# A nanobody against a Bacillales cytochrome c oxidase assembly protein

Target, cytochrome c oxidase assembly protein from Bacillales: MKLRAALFLCAVTLMLSACNHTIETNMSEMMPDFKFVTQDDEPLGLEDLKGDWWIAYFSYTNCETICPRTTANMVSIQEELKEEGLTPQIISFGIDPERDTQDVLKNYAMDYGADLSTMSFLTGYDFETVRDLSMNTFHSILEKGALDQRAHSYFFYLVSPKGEVVKKYDGITKSQNELLVEDVKTVSGK

Starting nanobody (numbered sequentially, like the target): EVQLVESGGGLVQPGGSLRLSCAASGFTVSRFFMYWVRQAPGKGLEWVSEITGSRGRTKYPDSVKGRFTISRDNAKNTLYLQMNSLRPEDTAVYYCAKRNGLGGPDSFDYRGQGTLVTVSS

The predicted pose of the binder on its target:
């Protein structure tokens, strides 16, 4: 094979590798069907999210420890992705639905500077419902305790267009936040 | 304890109207998706109306759209179904139902005992 032909073939191979949309995964759980209510009192369900990659995490407004850091980090991730021209849906499954009404969640989201055109804070269900979702789909303990120090997920989760949770990321670790951004860019062809 | 008690069913002529009521206890109806569903003889459950959210957004299947109206009275924690222009095919046991929002469209946490509506000349 001529040297010029070999160099051209290597360049084509490298370009084909750069078009790879796959990421390393560490989870494989199908989302159940759901229909909940957003902070804007709009229905939102799995059927509205299927067809695109989206991000999930858990929060509640009376959390004074971990949730301020994870919500601030998620808003920063939203902003960084937007600068890259990417607007995946970001879903917060509220874990204190009895106290966190739609208006309470809206004020909370606005206080963090969230862009509510592509980020939604969900309520409209019982605690047991979100506990079952957390435990059975996201493999994360969620318990109602005496204090706000209850064990609950501070992970971010990437969900595929078919509704499969494929990867979790530590939501308070900078390198994991960066990895989530990079993985979203990869699966979106950037 | 969650309870749903339907009332207001009966015998009505085609073209007639009925108003069903559902008294709810043990939860706040405005926090959840609430439904009227029906079961005709020998058939499965069919949803016929949905109301949700604090503003009470509503949705209907084509089979009843324009004829049925779901509403609620949050002060009484009560759900209503106004049924107008009734047809023989509307004959069914009608249930109000509460949903927590997980599972498929027929996945309900609770429903009442039902109230029979018979549309017959």
């Amino acid at each position: 094979m001529k040297l010029r032909a070999a160099l051209f073939l290597c360049a084509v191979t490298l370009m084909l590798s750069a078009c790879n949309h796959t990421i390393e995964t560490n989870m494989s759980e199908m989302m159940p069907d759901f229909k909940f209510v957003t902070q804007d009192d709009e229905p939102l369900g799995l059927e509205d999210l299927k067809g695109d990659w989206w991000i999930a995490y858990f929060s509640y407004t009376n959390c004074e420890t971990i949730c301020p850091r994870t919500t601030a980090n998620m808003v920063s991730i939203q902003e960084e992705l937007k600068e890259e021209g990417l607007t995946p849906q970001i879903i917060s499954f509220g874990i204190d639905p009895e106290r966190d009404t739609q208006d309470v969640l809206k004020n909370y989201a606005m206080d963090y500077g969230a862009d509510l055109s592509t980020m939604s804070f969900l309520t409209g269900y019982d605690f047991e419902t979100v506990r079952d979702l957390s435990m059975n789909t996201f493999h994360s303990i969620l318990e109602k305790g005496a204090l706000d120090q209850r064990a609950h997920s501070y992970f971010f989760y990437l969900v595929s267009p078919k509704g499969e949770v494929v990867k979790k990321y530590d939501g308070i670790t900078k390198s994991q936040n960066e990895l989530l951004v990079e993985d979203v860019k990869t699966v979106s062809g950037k | 304890e969650v309870q749903l008690v339907e009332s207001g069913g009966g015998l009505v002529q085609p073209g007639g109207s009925l108003r069903l009521s559902c008294a709810a206890s043990g939860f706040t109806v405005s926090r959840f998706f609430m439904y009227w569903v029906r079961q005709a003889p020998g058939k499965g459950l069919e949803w016929v109306s949905e109301i949700t959210g604090s503003r009470g957004r509503t949705k209907y299947p084509d089979s009843v759209k324009g004829r049925f109206t779901i509403s609620r009275d949050n002060a009484k924690n009560t759900l209503y179904l106004q049924m107008n222009s009734l047809r023989p095919e509307d004959t069914a046991v009608y249930y109000c139902a509460k949903r927590n929002g997980l599972g498929g469209p027929d996945s309900f946490d609770y429903r009442g005992q039902g109230t029979l509506v018979t549309v017959s000349s």

All structures and outcomes described here were predicted by computation, and none was verified by experiment.

## The binder's CDR2 and CDR3 loops

The first mutant combined p.Thr52Tyr in CDR2 with p.Leu102Phe in CDR3 and was predicted to be beneficial. Binder Thr52 had only grazed target Val37, whereas tyrosine rested against target Pro43. At binder position 102, phenylalanine kept leucine's contacts with target Phe36 and Thr129 and also reached Pro32, Phe34 and Leu133. Binder Arg99 gained a contact with target Lys35. The larger rings probably covered more nonpolar surface, though neither could be credited separately. This mutant became the working design.

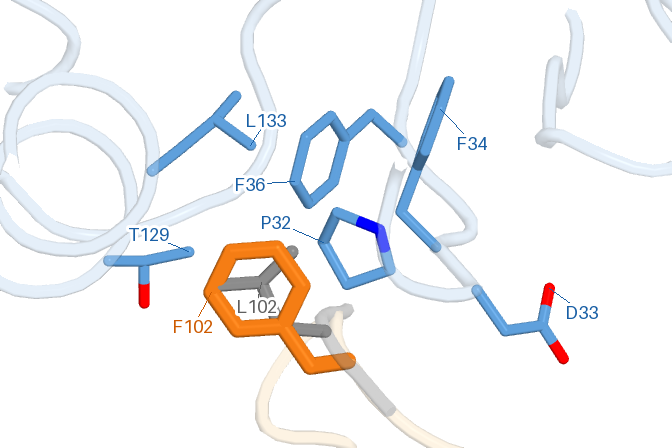
Close-up of p.Leu102Phe, with the old side chain in gray, the new one in orange, and target Pro32, Asp33, Phe34, Phe36, Thr129 and Leu133 in blue. Only one of the repeated predictions is pictured each time, with dashes for its possible hydrogen bonds; the discussion ignores those that don't recur across predictions.

The CDR3 substitution p.Gly103Val was also predicted to be beneficial. Valine preserved the backbone-to-backbone hydrogen bond with target Asp33 and added packing against Asp33 and Phe34. Meanwhile, binder Phe102 lost touch with target Phe34 and Phe36, and binder Arg99 with target Lys35. A compact nonpolar side chain may have filled space that glycine left empty, outweighing those losses. Val103 was carried forward.

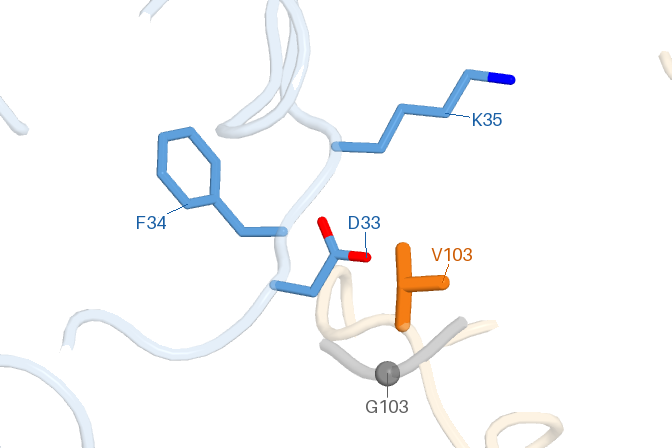
The p.Gly103Val substitution beside target Asp33, Phe34 and Lys35.

In CDR2, p.Arg57Asn was predicted to be beneficial and joined the working design. Arginine had formed a salt bridge with target Glu42, while asparagine hydrogen-bonded to the backbone and side chain of target Asp41. A short amide may have suited this edge of the site better than a long, flexible side chain, even one of complementary charge.

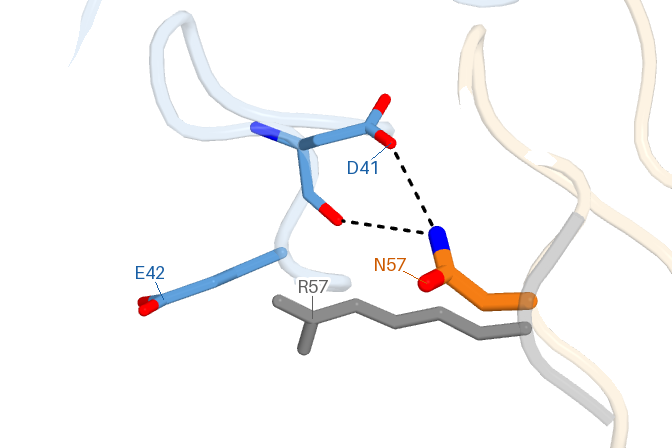
The p.Arg57Asn substitution with target Asp41 and Glu42.

## Around the target's Lys35 strand

A mutant carrying p.Arg31Ser and p.Phe33Leu in CDR1 and p.Asn100Ser in CDR3 was predicted to be strongly deleterious. In the working design, binder Arg31 had hydrogen-bonded to the backbone of target Pro97 and Tyr125 and leaned on Glu98. Binder Phe33 had covered target Lys35, Phe36, Val37 and Pro43, and the backbone of binder Asn100 had bonded to target Thr129. The mutant could not be placed reliably on the target, so its contacts were unknown. Losing arginine's reach or the aromatic ring could have mattered, but no single substitution could be blamed. None was kept.

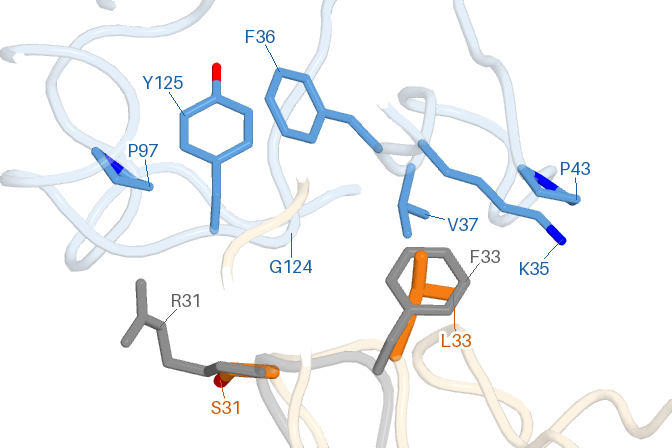
The p.Phe33Leu and p.Arg31Ser substitutions with target Lys35, Phe36, Val37, Pro43, Pro97, Gly124 and Tyr125.

For p.Gly101His in CDR3, the prediction was strongly deleterious. Glycine had paired its backbone with that of target Lys35, whereas histidine only brushed target Asp33, Phe34, Phe36 and Thr129. Binder Val103 lost its hydrogen bond and packing with target Asp33, and binder Lys98 lost its salt bridge to target Asp126, although binder Phe102 regained target Phe34 and Phe36. A side chain here probably kept the loop from lying close to the strand. Glycine stayed.

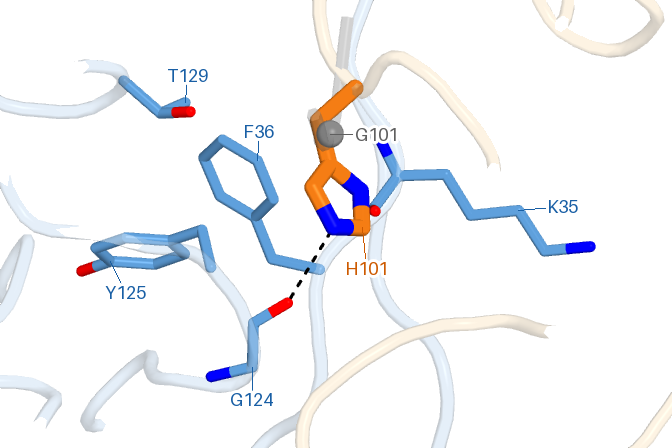
The p.Gly101His substitution among target Lys35, Phe36, Gly124, Tyr125 and Thr129.

The CDR1 substitution p.Phe33Trp was predicted to be strongly deleterious and was set aside. Tryptophan still lay against target Lys35, Val37 and Pro43, but no longer Phe36. Binder Glu50 lost its salt bridge to target Lys35. Binder Arg31 gave up target Glu98 and the Tyr125 backbone, touching target Thr101 instead. With these neighbors, the larger ring seemed to fit only at the expense of surrounding contacts.

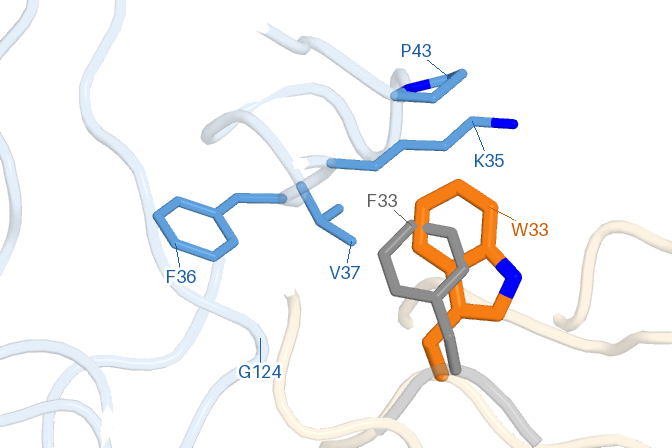
The p.Phe33Trp substitution with target Lys35, Phe36, Val37, Pro43 and Gly124.

Next came p.Glu50Leu in CDR2, predicted to be highly deleterious. The salt bridge to target Lys35 disappeared, and leucine found no lasting contact in its place. Binder Phe102 also lost target Leu133. Binder Lys59 no longer sat near the like charge of target Lys35, but any relief was insufficient. The target lysine appeared to need an acidic partner, and Glu50 was retained.

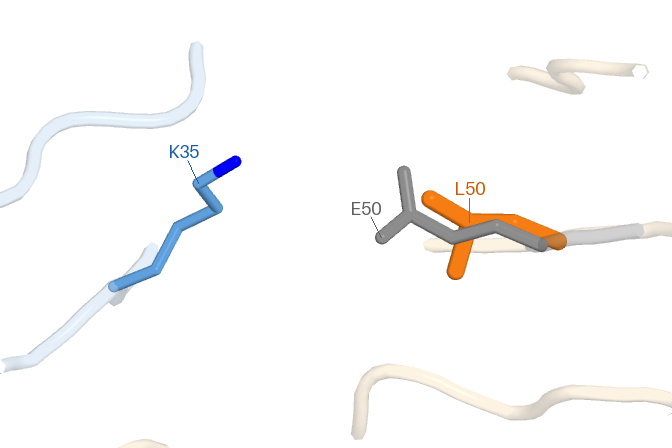
The p.Glu50Leu substitution and target Lys35.

## The surface around target Val37, Asp41 and Pro43

A strongly deleterious effect was predicted for p.Gly53Pro in CDR2. Glycine had made only glancing contact with target Asp41 and Gln102. Proline packed against target Val37, and binder Ser54 gained a hydrogen bond to target Gln102. However, binder Ser54 and Asn57 lost backbone-mediated bonds with target Asp41, and binder Arg31 lost its bond to target Tyr125. Proline's restricted backbone probably reshaped the loop, and the substitution was dropped.

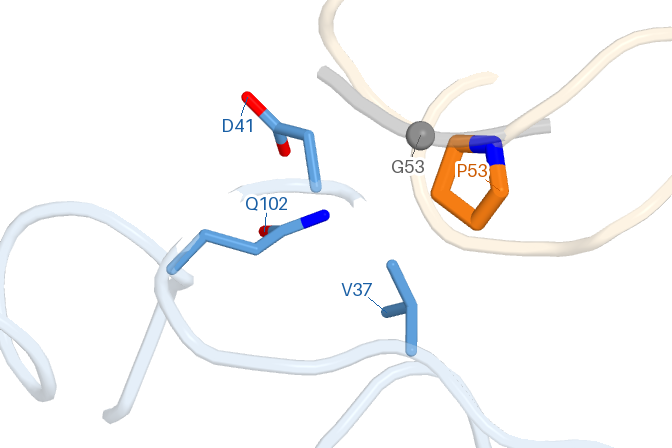
The p.Gly53Pro substitution near target Val37, Asp41 and Gln102.

At the adjacent position, p.Tyr52His was predicted to be severely deleterious. Tyrosine had rested on target Pro43, and the histidine mutant yielded no dependable model of the complex. Aromatic rings often stack well on proline, and the smaller, more polar histidine may have done so poorly, though there were no new contacts to confirm this. The working design kept Tyr52.

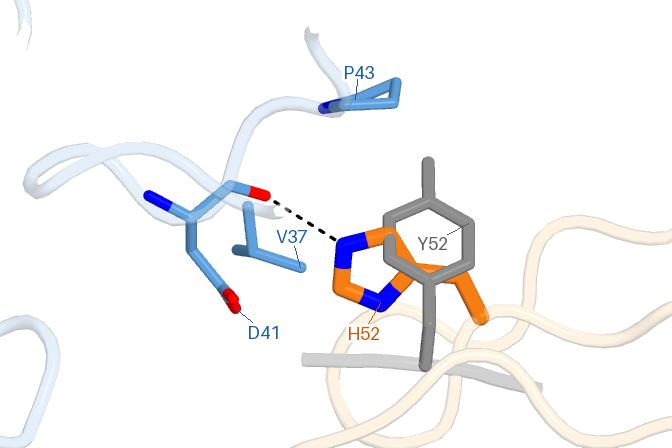
The p.Tyr52His substitution with target Val37, Asp41 and Pro43.

Together, p.Phe33Trp in CDR1, p.Ser54Lys in CDR2 and p.Arg99Phe in CDR3 were predicted to be beneficial. This time Trp33 kept all of phenylalanine's contacts, including target Phe36, and the salt bridge from binder Glu50 survived. Binder Lys54 retained the backbone bond to target Asp41 and exchanged serine's side-chain bond for a salt bridge with target Asp103. Binder Phe99 lay against target Lys35, where arginine had lacked a stable partner.

Elsewhere, binder Tyr35 gained a hydrogen bond to target Lys35, and binder Arg55 engaged target Glu42 and the Asp41 backbone. Binder Lys59 was no longer close to target Lys35, and binder Val103 lost target Phe34. Since tryptophan alone had been deleterious, one or both companions apparently accommodated it or outweighed its cost. All three substitutions entered the working design.

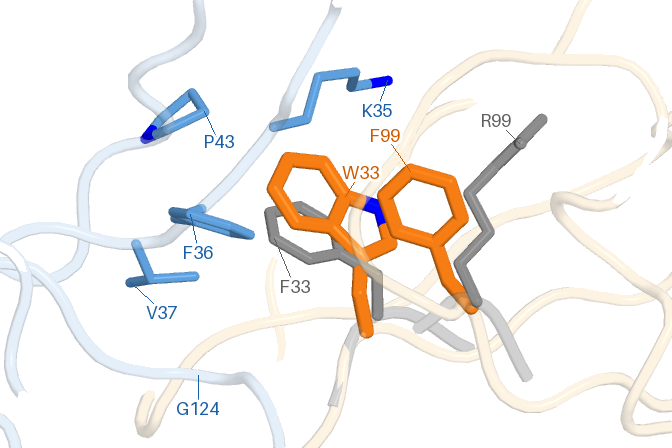
The p.Phe33Trp and p.Arg99Phe substitutions with target Lys35, Phe36, Val37, Pro43 and Gly124.

## The target strands from Lys35 to Glu42

The combination of p.Trp33Asp in CDR1 with p.Gly101Ile and p.Val103Arg in CDR3 was predicted to be strongly deleterious and was discarded. Binder Trp33 had covered target Lys35, Phe36, Val37 and Pro43, while binder Gly101 and Val103 had paired with the backbone of target Lys35 and Asp33, respectively. No trustworthy arrangement emerged for the mutant. A charge on a largely nonpolar patch and added bulk beside the strand were plausible causes, but their effects could not be separated.

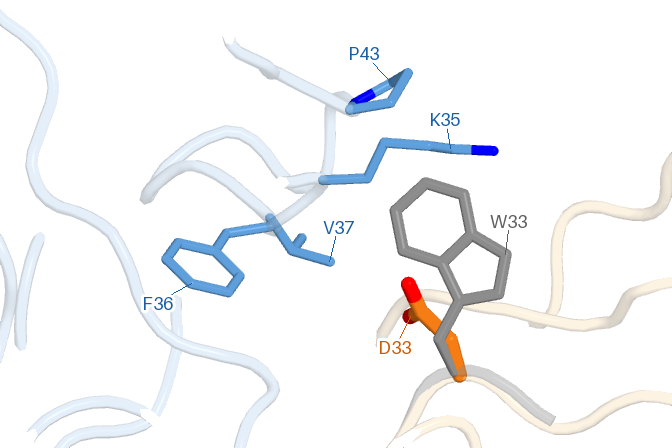
The p.Trp33Asp substitution, laid onto the earlier design's pose, with target Lys35, Phe36, Val37 and Pro43.

On its own, p.Gly101Leu was predicted to be highly deleterious. The position of the binder became uncertain, so the fate of the backbone bond to target Lys35 could not be read. Nonpolar leucine had now fared poorly, as had polar histidine, suggesting that the position needed glycine's small size or backbone freedom. The working design was unchanged.

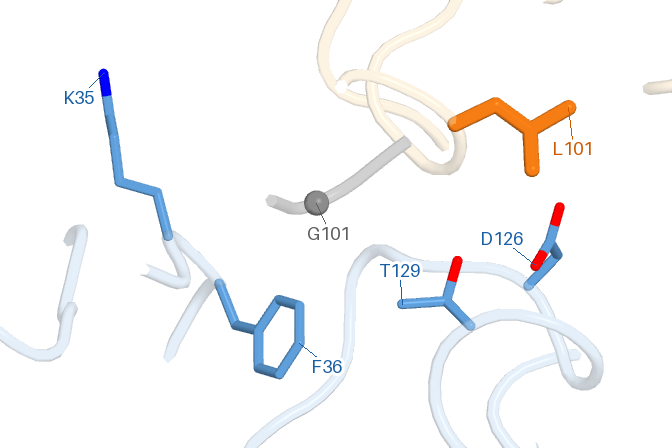
The p.Gly101Leu substitution, overlaid on the earlier design's pose, with target Lys35, Phe36, Asp126 and Thr129.

In CDR2, p.Arg55Gly was predicted to be neutral. Arginine had formed salt bridges with target Asp41 and Glu42, packed against Asp41, and hydrogen-bonded to the backbone of Asp40 and Asp41. Glycine kept only the bond from its own backbone to target Asp41. The contacts did not explain why so little changed; perhaps the cost of ordering and desolvating arginine offset its interactions. Arg55 stayed.

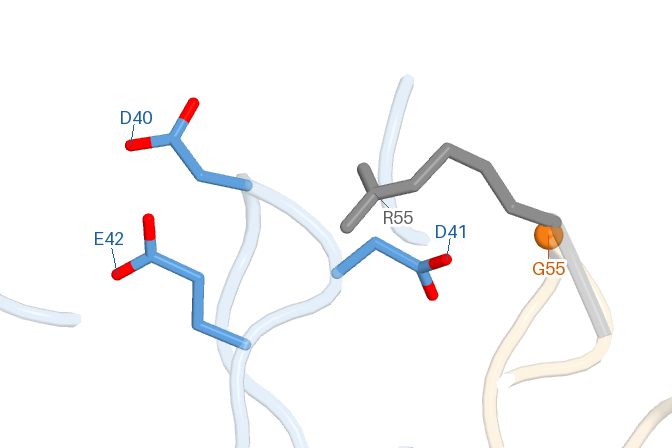
The p.Arg55Gly substitution beside target Asp40, Asp41 and Glu42.

Pairing p.Tyr52Trp in CDR2 with p.Gly101Asp in CDR3 gave a mutant predicted to be strongly deleterious. The original residues had contacted target Pro43 and the Lys35 backbone, respectively, and the new complex could not be modelled with confidence. Given the earlier mutants, losing glycine could have been enough, so the effect of tryptophan remained unknown. Neither substitution was adopted.

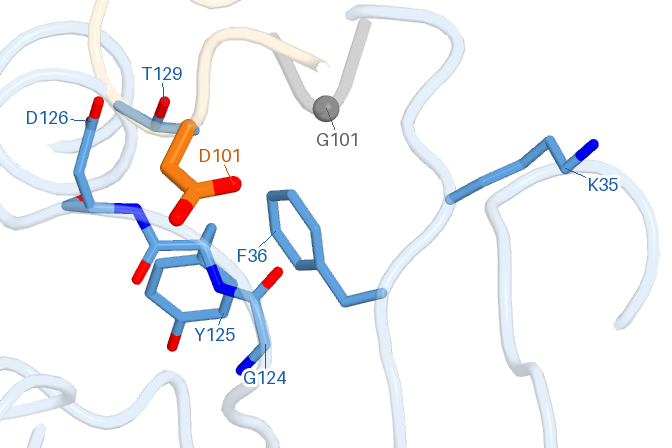
The p.Gly101Asp substitution, laid onto the earlier design's pose, with target Lys35, Phe36, Gly124, Tyr125, Asp126 and Thr129.

## The target's Thr129 helix and the preceding loop

The prediction for p.Phe102Tyr in CDR3 was neutral. Tyrosine kept the packing against target Pro32, Phe34 and Thr129, lost Leu133, and added a hydrogen bond to the Thr129 backbone. The polar gain may have roughly balanced the nonpolar loss. Phe102 remained in the working design.

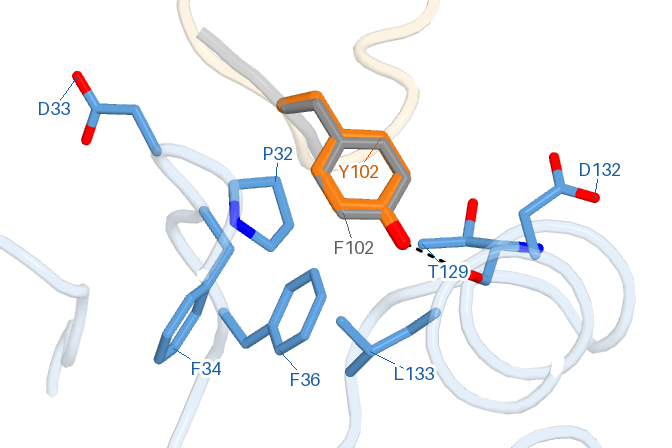
The p.Phe102Tyr substitution among target Pro32, Asp33, Phe34, Phe36, Thr129, Asp132 and Leu133.

A mutant with p.Phe32Leu in CDR1 and p.Asn100Phe in CDR3 was likewise predicted to be neutral. Leucine touched target Tyr125 and Asp126, as phenylalanine had. Binder Phe100 kept the backbone bond to target Thr129 and added packing against Glu128, Thr129 and Asp132. Binder Arg31 gained a salt bridge to target Asp126, and binder Phe102 reached target Asp132. The added contacts brought no net gain, possibly because a nonpolar ring earned little on an acidic surface or because the substitutions offset each other. Neither was carried forward.

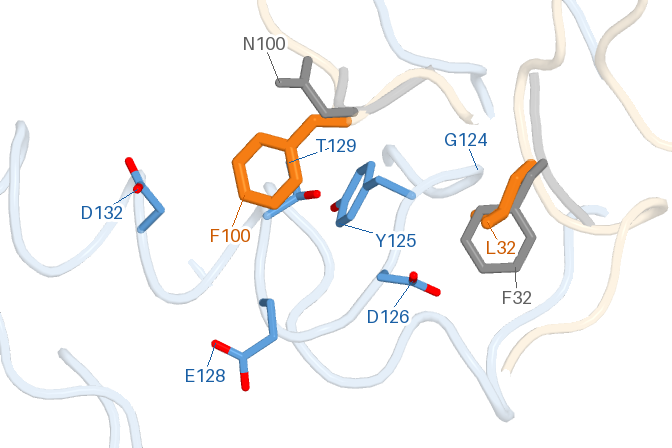
The p.Phe32Leu and p.Asn100Phe substitutions with target Gly124, Tyr125, Asp126, Glu128, Thr129 and Asp132.

## The whole interface

The best design carried p.Phe33Trp, p.Thr52Tyr, p.Ser54Lys, p.Arg57Asn, p.Arg99Phe, p.Leu102Phe and p.Gly103Val. Relative to the starting nanobody, this set was predicted to be strongly beneficial, and the interface was modelled with confidence.

Final sequence: EVQLVESGGGLVQPGGSLRLSCAASGFTVSRFWMYWVRQAPGKGLEWVSEIYGKRGNTKYPDSVKGRFTISRDNAKNTLYLQMNSLRPEDTAVYYCAKFNGFVGPDSFDYRGQGTLVTVSS

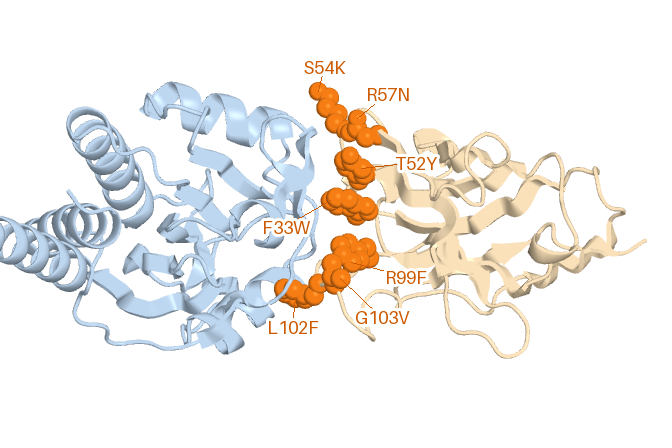
The whole final complex, with the target in pale blue, the binder in pale orange, and side chains that differ from the start as orange spheres.

The predictions favored a binder whose CDR3 backbone paired with target Asp33 and Lys35, using glycine at binder position 101 and a compact valine at 103. Around this pairing they favored aromatic side chains: phenylalanine or tyrosine at 102 against target Pro32, Phe34 and Thr129, tyrosine at 52 on target Pro43, and a ring at 33 over target Lys35 to Val37. Tryptophan at 33 was favored only in the company of binder Lys54 and Phe99.

Among polar contacts, the predictions favored an acid at binder position 50 opposite target Lys35, and a CDR2 loop that hydrogen-bonded to target Asp41, with glycine at 53 and asparagine at 57. Binder position 55 tolerated the loss of its side chain, and positions 32 and 100 tolerated a joint change. The changes to avoid, by these predictions, were a side chain at 101, proline at 53, histidine at 52 and a nonpolar replacement for Glu50. Nonaromatic residues at 33 were also suspect, although they were tried only alongside other substitutions.